The binder covered a surface of transcription elongation factor Spt5, from Thermoprotei, made up of β-strands, neighbouring helices and the loops around them. Tyrosines, aliphatic side chains and prolines lay across it among scattered charges.

Target sequence: MGEKSSKGTRFYAFRVTVGQEYNVAQLLYNRAKGGGYRVYSIVVVPGVRGLVFIECDALYEAQRLVMGMKHVRGAVRGAISYQEMEALIKPKPIVESVKVGDIIEIIRGPFAGMRGKIVSVDPTRNEVKVELAEAVYVLPVTISAEDIKVVQKAEAQS

The starting design was a 64-residue minibinder with two helices, joined by loops and a short strand.

Starting sequence: SEEEIRKRAEELEKRAKEINKEFKKLGFQMLPPAIPENGDEESLKRMEKLLDHAQKRLEELKKQ

Modelled complex:
């Protein structure tokens, strides 16, 4: 009756042995394919260690699925919305993934086609300051992070 | 129809398996949603959207 609404868009996190996230998720997936569980998806998120997320209508369904499974330690937090899961999975904005010293190419605007080195990053404004290559007079320009692509990551020697 | 939903679920399962293989090559442990058999149209749409996000994330990681 109300089943078609957004009601069933919840994820429940379970703590698992670090390093076993993928294996546990595969085992849970295989168990769920055998039937008898109203589980819609199982997710392991890059960078989120020791957690497996199970999409289902209620915590008790996820608890039934994980029952008796090796490396699973129990629920860690309450329900997580679909939107929160999307945010965990989505690519990070490029402004969060670049750093001072990275070599970038500008892909839009009056400086398109030029390369330069990032000298500062402003995540709040979604901007970077770039020292353009081959400029005789070096004056950093402020470029929207949406208008760059990384050509070479800074060396990890510091 | 039931047949169309099942076919789409199978396509999403294949897609998830391919994404998982690529994540393993890059040294990440990520499994996008992989259980479409309990799906209706809305759950399949949710699953597809999450897979789209995961695929975009994988592509960004490949660019470095």
């Amino acid at each position: 009756m109300g089943e078609k609404s957004s009601k069933g868009t919840r994820f429940y996190a379970f703590r698992v042995t670090v390093g076993q996230e993928y294996n546990v998720a595969q085992l849970l997936y295989n168990r769920a394919k055998g039937g008898g569980y109203r589980v819609y998806s199982i997710v392991v998120v890059p960078g989120v260690r020791g957690l497996v997320f199970i999409e289902c209508d209620a915590l008790y369904e996820a608890q039934r699925l994980v029952m008796g499974m090796k490396h699973v330690r129990g629920a860690v937090r309450g329900a997580i919305s679909y939107q929160e899961m999307e945010a965990l999975i989505k690519p990070k904005p490029i402004v969060e993934s670049v750093k001072v010293g990275d070599i970038i190419e500008i892909i839009r605007g009056p400086f398109a086609g030029m390369r330069g080195k990032i000298v500062s990053v402003d995540p709040t404004r979604n901007e970077v300051k770039v020292e353009l290559a081959e400029a005789v007079y070096v004056l950093p320009v402020t470029i929207s992070a949406e208008d760059i692509k990384v050509v070479q990551k800074a060396e990890a020697q510091s | 129809s039931e047949e169309e939903i099942r076919k789409r679920a199978e396509e999403l399962e294949k897609r998830a398996k391919e994404i998982n293989k690529e994540f393993k090559k890059l040294g990440f442990q990520m499994l996008p949603p992989a259980i479409p058999e309990n799906g209706d149209e809305e759950s399949l749409k949710r699953m597809e959207k999450l897979l789209d996000h995961a695929q975009k994330r994988l592509e960004e990681l490949k660019k470095q």

All structures and effects described here were computed rather than measured, each effect reflecting how favorable a predicted interface looked. In each round a script edited the current lead, the best design up to that point, and the edits were kept only if the variant ranked above it.

## Round 1: Glu13→Gly and Arg57→Val

Bearing Glu13→Gly and Arg57→Val, the binder was predicted to bind less strongly, and both edits were dropped. In its first helix, Glu13 had hydrogen-bonded to target Tyr29 and formed a salt bridge with target Lys33. In its second, Arg57 had hydrogen-bonded to the target backbone at Pro46, Leu88 and Ile89. Neither glycine nor valine has a side chain that can make such bonds. The variant could not be placed reliably on the target, and either edit could have been responsible.

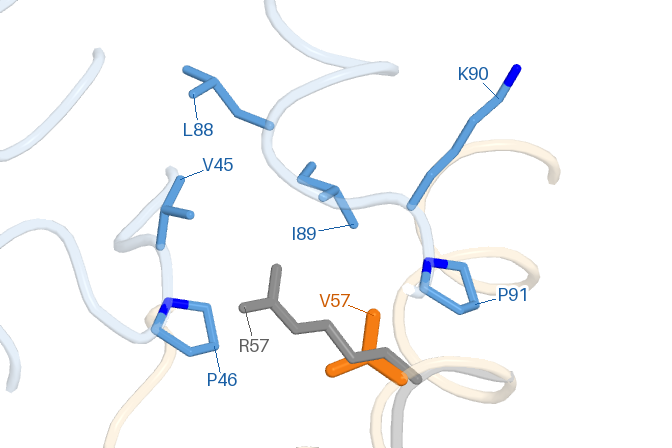
Arg57→Val laid onto the earlier pose near target Pro46, Leu88 and Ile89, with the old side chain gray, the new one orange and target residues blue. Throughout, dashed lines are the polar contacts of just the one model drawn; the discussion ignores those that don't recur across predictions.

## Round 2: Met30→Leu and Arg46→Glu

In short, predicted binding with Met30→Leu and Arg46→Glu was far worse. Binder Met30, in the loop before the strand, had only grazed the target. Arg46, in the second helix, had lain against target Thr9 and Tyr82 and formed a salt bridge with target Glu55. Glutamate would turn that attraction into repulsion, a plausible cause, although no dependable complex emerged and the leucine was not tested alone.

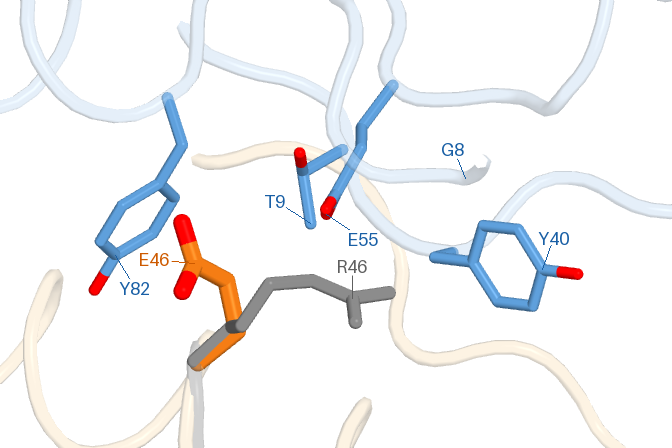
Arg46→Glu superimposed on the earlier pose, with target Thr9, Glu55 and Tyr82.

## Round 3: Leu31→Val and Ala34→Lys

The expected effect of Leu31→Val and Ala34→Lys on affinity was strongly detrimental. Both edits fell in the binder's strand, where Leu31 had brushed target Ile42, Val43 and Val44, and Ala34 had rested on target Tyr29. Valine has less reach than leucine, and a long, charged lysine may have fitted poorly where a methyl group had been. With no trustworthy model of the complex, these explanations remained guesses.

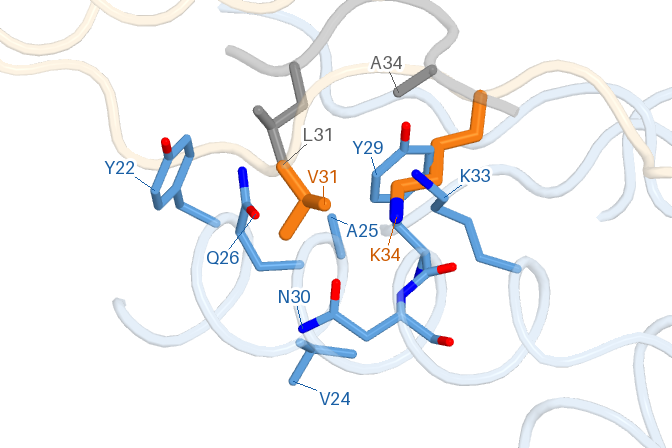
Leu31→Val and Ala34→Lys overlaid on the earlier pose, with target Tyr22, Ala25 and Tyr29.

## Round 4: Lys49→Asp and Leu50→Asp

With Lys49→Asp and Leu50→Asp, the binder was predicted to bind much less strongly. From the second helix, Leu50 had nestled among target Tyr82, Met85, Glu86 and Ile89, while Lys49 had leaned on target Glu86. The variant found no convincing position on the target. The aspartates probably removed a hydrophobic anchor and brought negative charge up to an acidic residue, though their separate shares were unknown.

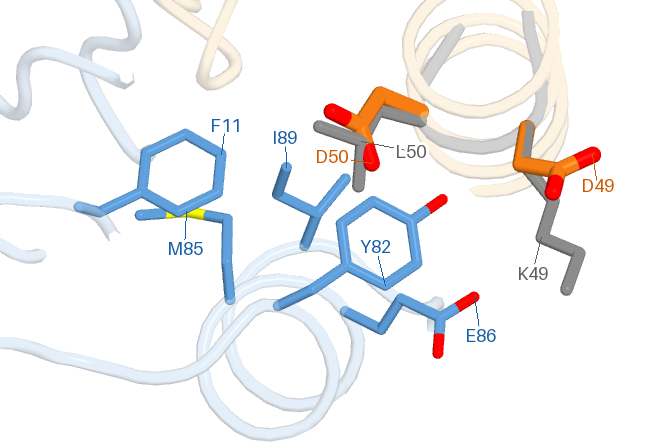
Lys49→Asp and Leu50→Asp laid onto the earlier pose, with target Tyr82, Met85, Glu86 and Ile89.

## Round 5: Met30→Pro

The computed verdict on Met30→Pro was brief: far worse. Binder Met30 had made only glancing contact with target Tyr22 and Val44, too little to explain why the variant's placement became uncertain. The backbone was a likelier cause. Proline lacks an amide hydrogen and restricts the chain's angles, which may have distorted the entry into the binder's strand.

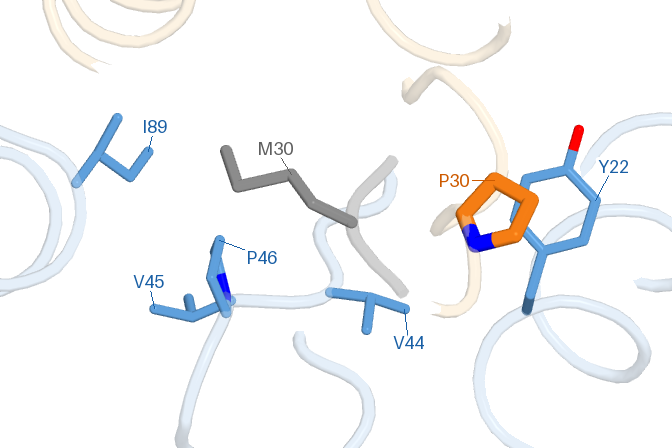
Met30→Pro superimposed on the earlier pose, with target Tyr22, Val44 and Pro46.

## Round 6: Arg46→Phe

The modelled effect of Arg46→Phe on affinity was severely detrimental. A phenyl ring could in principle lie against target Tyr82, but it could not replace the arginine's salt bridge to target Glu55. No reliable complex was obtained, suggesting that a rigid, nonpolar ring was ill suited to this partly polar site.

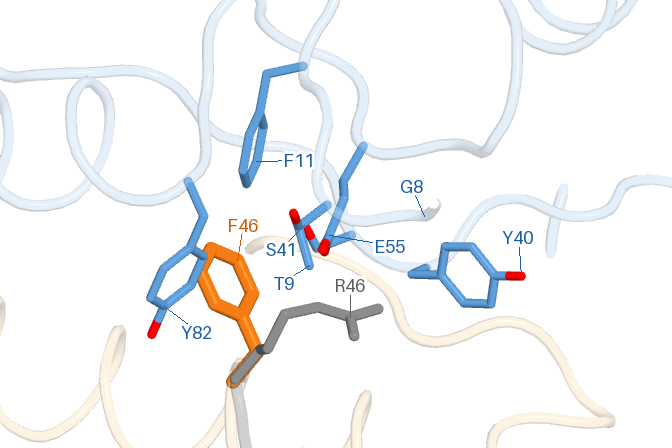
Arg46→Phe overlaid on the earlier pose, with target Thr9, Phe11, Glu55 and Tyr82.

## Round 7: Arg57→Asp

Carrying Arg57→Asp, the binder was expected to bind far more weakly, so the starting design remained the current lead. Arginine's long side chain can donate hydrogen bonds to backbone carbonyls, and here it had reached target Pro46, Leu88 and Ile89. Aspartate is short, negative and normally unable to donate. That mismatch probably explained why the variant could not be positioned with any certainty.

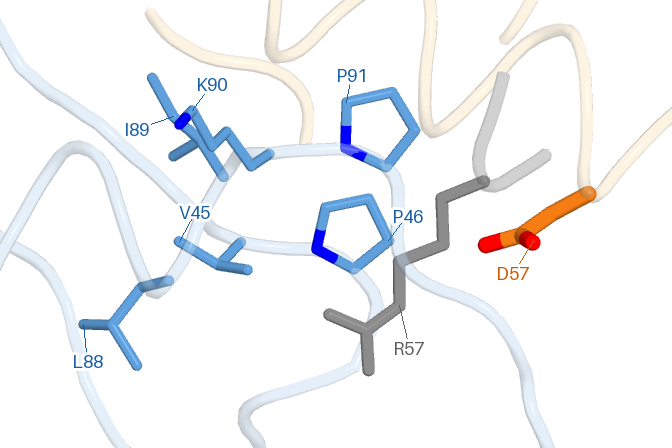
Arg57→Asp with target Pro46, Leu88, Ile89 and Pro91.

## Round 8: Leu31→Phe and Pro33→Tyr

In a word, predicted binding with Leu31→Phe and Pro33→Tyr was better, and the variant became the current lead. In the binder's strand, Phe31 only skimmed target Ile42. Tyr33 lightly touched target Tyr29 and Tyr40, whereas the proline had had no consistent partner. Some contacts disappeared, including those of binder Phe23 with target Pro46 and binder Ala34 with target Tyr29.

The contacts thus did not explain the gain. Replacing proline frees a backbone amide, which may have helped strand pairing, but this round could not separate the two edits.

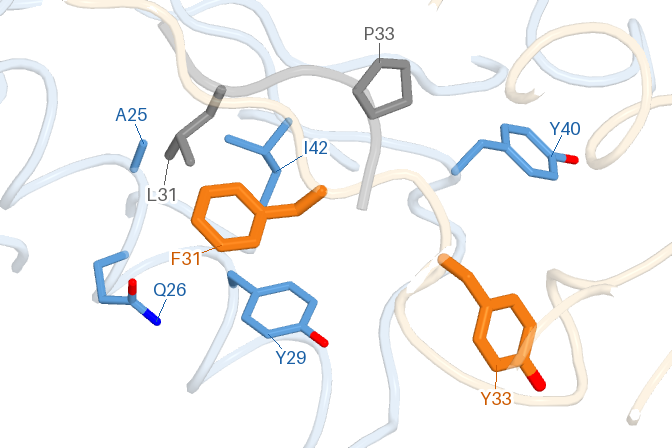
Leu31→Phe and Pro33→Tyr, with the old binder laid onto the new pose, near target Tyr29, Tyr40 and Ile42.

## Round 9: Glu60→Met

The expected effect of Glu60→Met on affinity was beneficial, and the edit was carried forward. Near the end of the binder's second helix, both side chains lay against target Pro91, but flexible, nonpolar methionine probably made a better partner for the proline ring. Binder Phe23 also regained its contact with target Pro46, and binder Arg57 recovered a hydrogen bond to that residue's backbone, lost in the previous round.

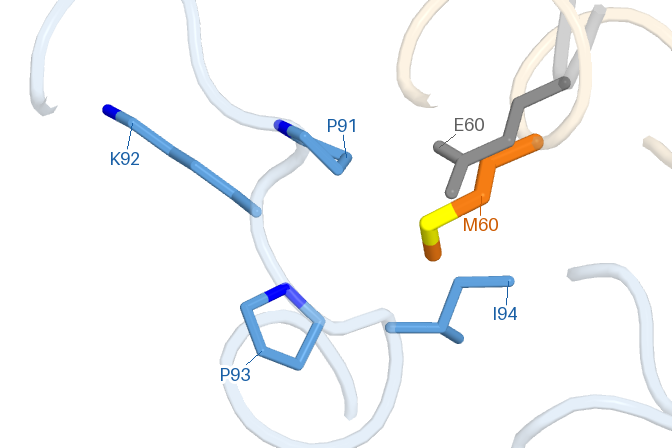
Glu60→Met with target Pro91, Lys92, Pro93 and Ile94.

## Round 10: Ala54→Val

Bearing Ala54→Val, the binder was predicted to bind much less strongly. Alanine, in the second helix, had scarcely reached target Ile89. Valine pressed against it, while binder Phe28 lost contact with target Pro46. The added bulk may have shifted a close fit, and β-branched valine is also less suited to a helix than alanine.

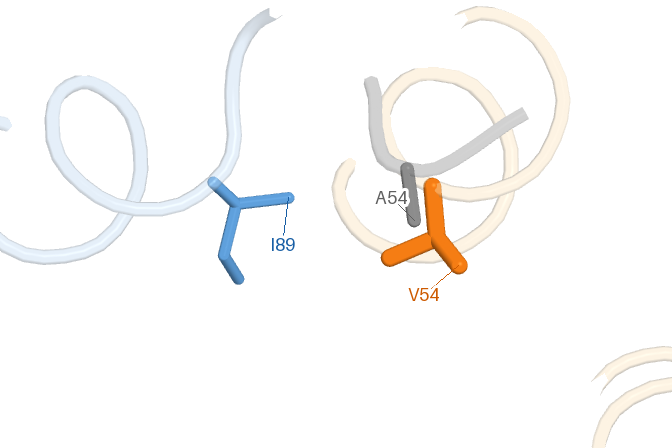
Ala54→Val beside target Ile89.

## Round 11: Tyr33→Pro and Ser43→Ile

One word summed up the prediction for Tyr33→Pro and Ser43→Ile: worse. The restored proline sat against target Tyr29, and Ile43, in the second helix, met target Tyr40 as serine had. However, binder Phe31 came away from target Tyr29 and Val44, and binder Met30 from target Pro46. This was consistent with proline disturbing the strand, although the loss of serine's hydroxyl could also have contributed.

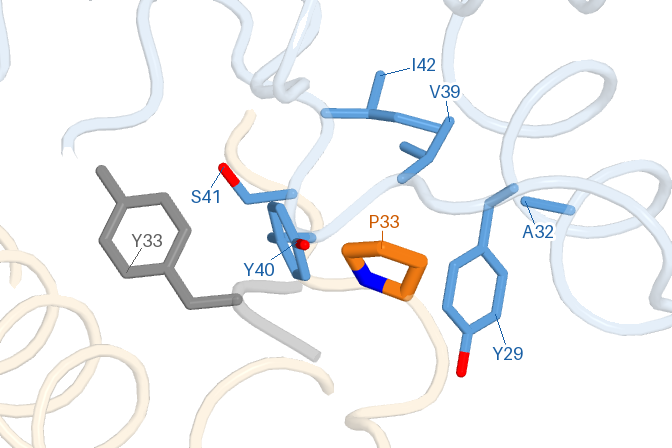
Tyr33→Pro, with the old binder laid onto the new pose, near target Tyr29, Tyr40 and Ile42.

## Round 12: Gln29→Tyr and Arg46→Asn

The computed effect of Gln29→Tyr and Arg46→Asn on affinity was detrimental. The new tyrosine in the binder's loop kept glutamine's contact with target Tyr22 and added target Glu21, but nearby binder Phe31 lost target Ala25, Gln26 and Tyr29. Binder Asn46 still touched target Tyr82, without arginine's bonds to target Thr9, Glu55 and Tyr82. Either the displaced phenylalanine or the missing polar bonds could have accounted for the decline.

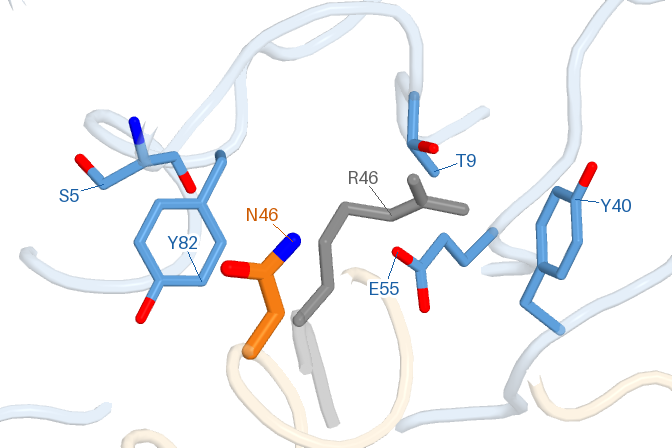
Arg46→Asn with target Ser5, Thr9, Glu55 and Tyr82.

## Round 13: Phe28→Pro and Arg57→Leu

With Phe28→Pro and Arg57→Leu, the binder was expected to bind less strongly. Proline in the binder's loop gave up phenylalanine's contact with target Pro46, and binder Phe23 lost the same partner. Leu57 only brushed target Pro46, Ile89 and Pro91, making none of arginine's hydrogen bonds. Both edits appeared to loosen the same patch, so neither could be singled out.

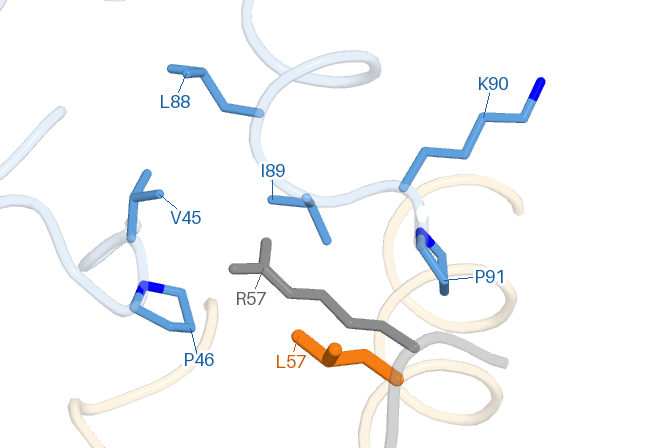
Arg57→Leu with target Pro46, Leu88, Ile89 and Pro91.

## Round 14: Asn20→Glu and Arg46→Asn

Put simply, modelled binding with Asn20→Glu and Arg46→Asn was better, and both edits entered the current lead. In the first helix, Asn20 had hardly reached target Tyr22, whereas the longer glutamate lay against it and formed a hydrogen bond. Binder Ile35 gained contact with target Lys33, and binder Asp40 with target Tyr40.

Binder Asn46 again gave up arginine's polar bonds and touched only target Tyr82. Since the same edit had accompanied a decline in round 12, Glu20 seemed the likelier source of the gain, but neither was tested alone. The salt bridge to target Glu55 was at least dispensable in this setting.

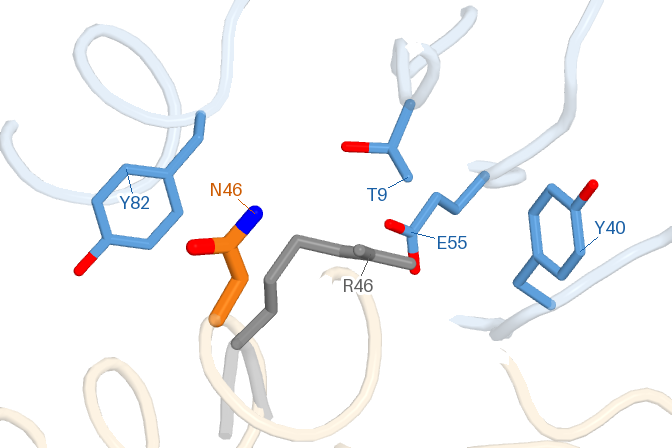
Arg46→Asn with target Thr9, Tyr40, Glu55 and Tyr82.

## Round 15: Glu42→Tyr and Asn46→Ile

The predicted effect of Glu42→Tyr and Asn46→Ile on affinity was strongly detrimental. Early in the binder's second helix, Glu42 had grazed target Lys7, and Asn46 had rested on target Tyr82. The edits removed a negative charge near a lysine and put a branched hydrocarbon in a partly polar site. Either might have mattered, but the complex was too uncertain to tell.

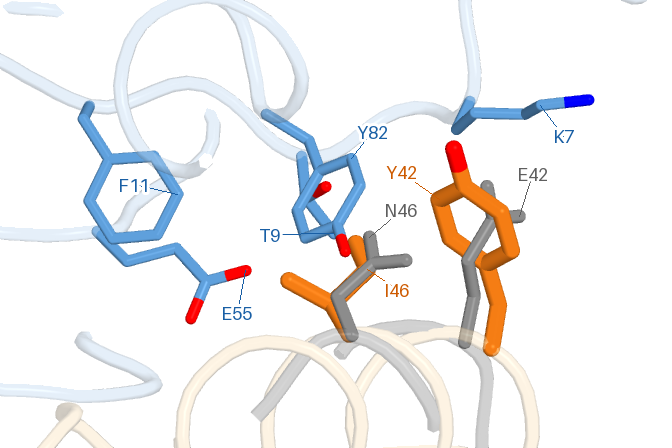
Glu42→Tyr and Asn46→Ile overlaid on the earlier pose, with target Lys7, Glu55 and Tyr82.

## Round 16: Asn46→Tyr

Carrying Asn46→Tyr, the binder was predicted to bind far less strongly. The small amide beside target Tyr82 became a large ring, and no credible bound arrangement was found. Together with phenylalanine in round 6, this suggested that the site did not accommodate an aromatic ring, even one with a hydroxyl. Size alone seemed insufficient as an explanation, since long but flexible arginine had fitted.

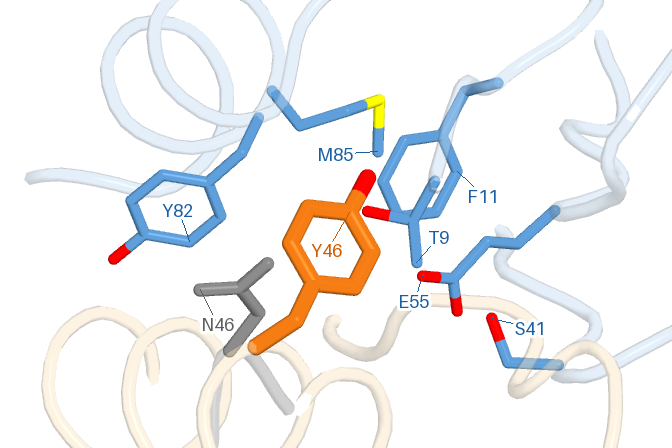
Asn46→Tyr laid onto the earlier pose, with target Phe11, Glu55, Tyr82 and Met85.

## Round 17: Glu20→Tyr and Glu37→Asp

In brief, the prediction for Glu20→Tyr and Glu37→Asp was much worse. Binder Tyr20 still lay against target Tyr22 but made no hydrogen bond. In the loop after the strand, Asp37 lost glutamate's salt bridge to target Lys33, probably because it held the same charge on a shorter arm. Binder Phe28 also left target Pro46, and binder Phe31 left target Tyr22 and Ala25. The cost could not be divided between the edits.

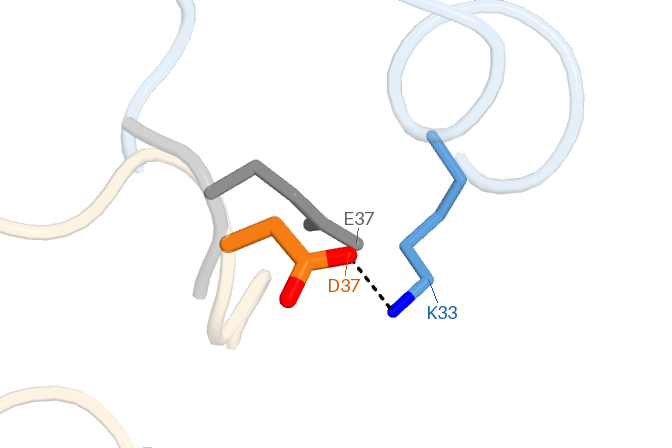
Glu37→Asp with target Lys33.

## Round 18: Ile35→Gly

The expected effect of Ile35→Gly on affinity was heavily detrimental. Just past the binder's strand, Ile35 had been tucked among target Tyr29, Ala32, Lys33, Val39 and Tyr40, with a main-chain hydrogen bond to the last. Glycine kept no lasting contact, and binder Phe31 lost its main-chain bond to target Val44. The isoleucine therefore seemed to be a hydrophobic anchor that also held the strand in place.

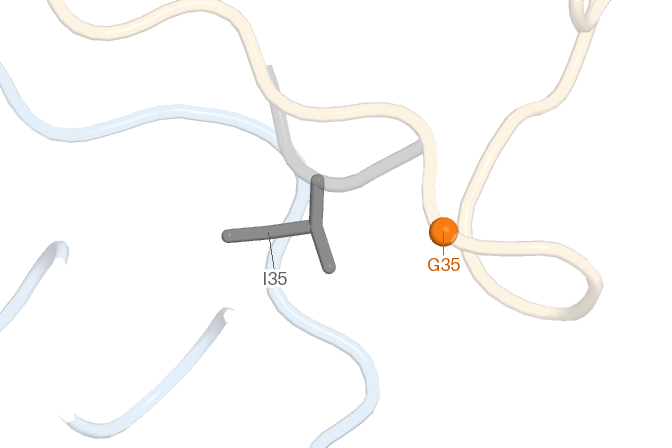
Ile35→Gly, with the old binder laid onto the new pose and no target residue near enough to be drawn.

## Round 19: Arg57→Gln and Met60→Glu

Bearing Arg57→Gln and Met60→Glu, the binder was predicted to bind much more weakly. Both new side chains touched target Pro91, but glutamine, although a hydrogen-bond donor, made none of arginine's bonds to the target backbone at Pro46, Leu88 and Ile89. It probably lacked the reach and the broad, charged head. Met60→Glu also reversed the favorable edit of round 9, so both may have contributed.

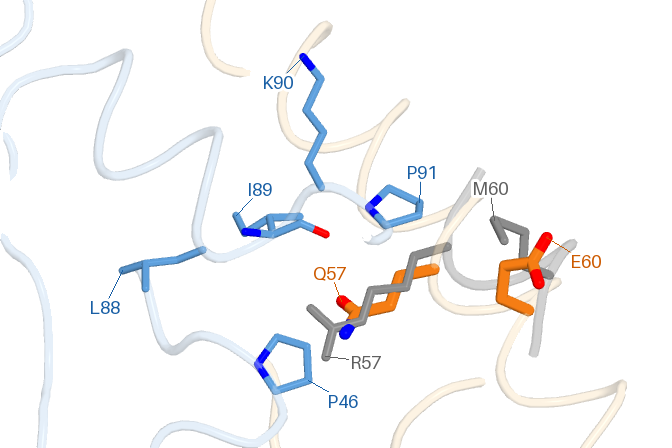
Arg57→Gln and Met60→Glu with target Pro46, Leu88, Ile89 and Pro91.

## The resulting design

The best design was the one from round 14. It carried Asn20→Glu, Leu31→Phe, Pro33→Tyr, Arg46→Asn and Glu60→Met, ranked far above the start and had a confidently predicted interface.

Final sequence: SEEEIRKRAEELEKRAKEIEKEFKKLGFQMFPYAIPENGDEESLKNMEKLLDHAQKRLEMLKKQ

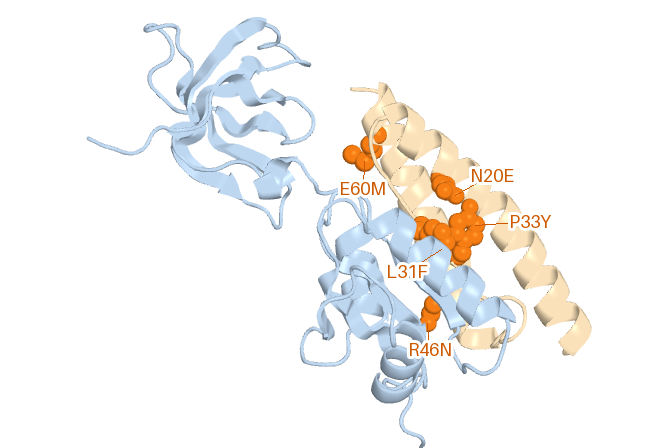
The whole final complex, with the target pale blue, the binder pale orange and the side chains that differ from the start as orange spheres.

## What this target wants from a binder

The predictions favored a binder strand paired with the target's, through main-chain hydrogen bonds from binder Phe31, Tyr33 and Ile35 to target Val44, Ile42 and Tyr40, respectively. Aromatic rings at binder positions 31 and 33, introduced together, and a branched hydrophobic side chain at 35 covered the target helix around Tyr29. On either side, glutamates at binder positions 20 and 37 had the length to bond with target Tyr22 and Lys33.

Along the binder's second helix, the favored arrangement had leucine at 50 among target Tyr82, Met85 and Ile89, a small alanine at 54, arginine at 57 bonding to the target backbone, and methionine at 60 on target Pro91. Every variant without Arg57 ranked lower. Binder Phe23, Phe28 and Met30 gave target Pro46 a nonpolar surround, and binder position 46 accommodated polar asparagine or arginine.

Among single edits to the binder, the predictions argued against proline at 30, glycine at 35, aromatic rings at 46, valine at 54 and aspartate at 57. Paired edits suggested, less firmly, avoiding proline at 28 or 33, a shorter side chain at 37, and acidic residues facing target Glu55 or Glu86.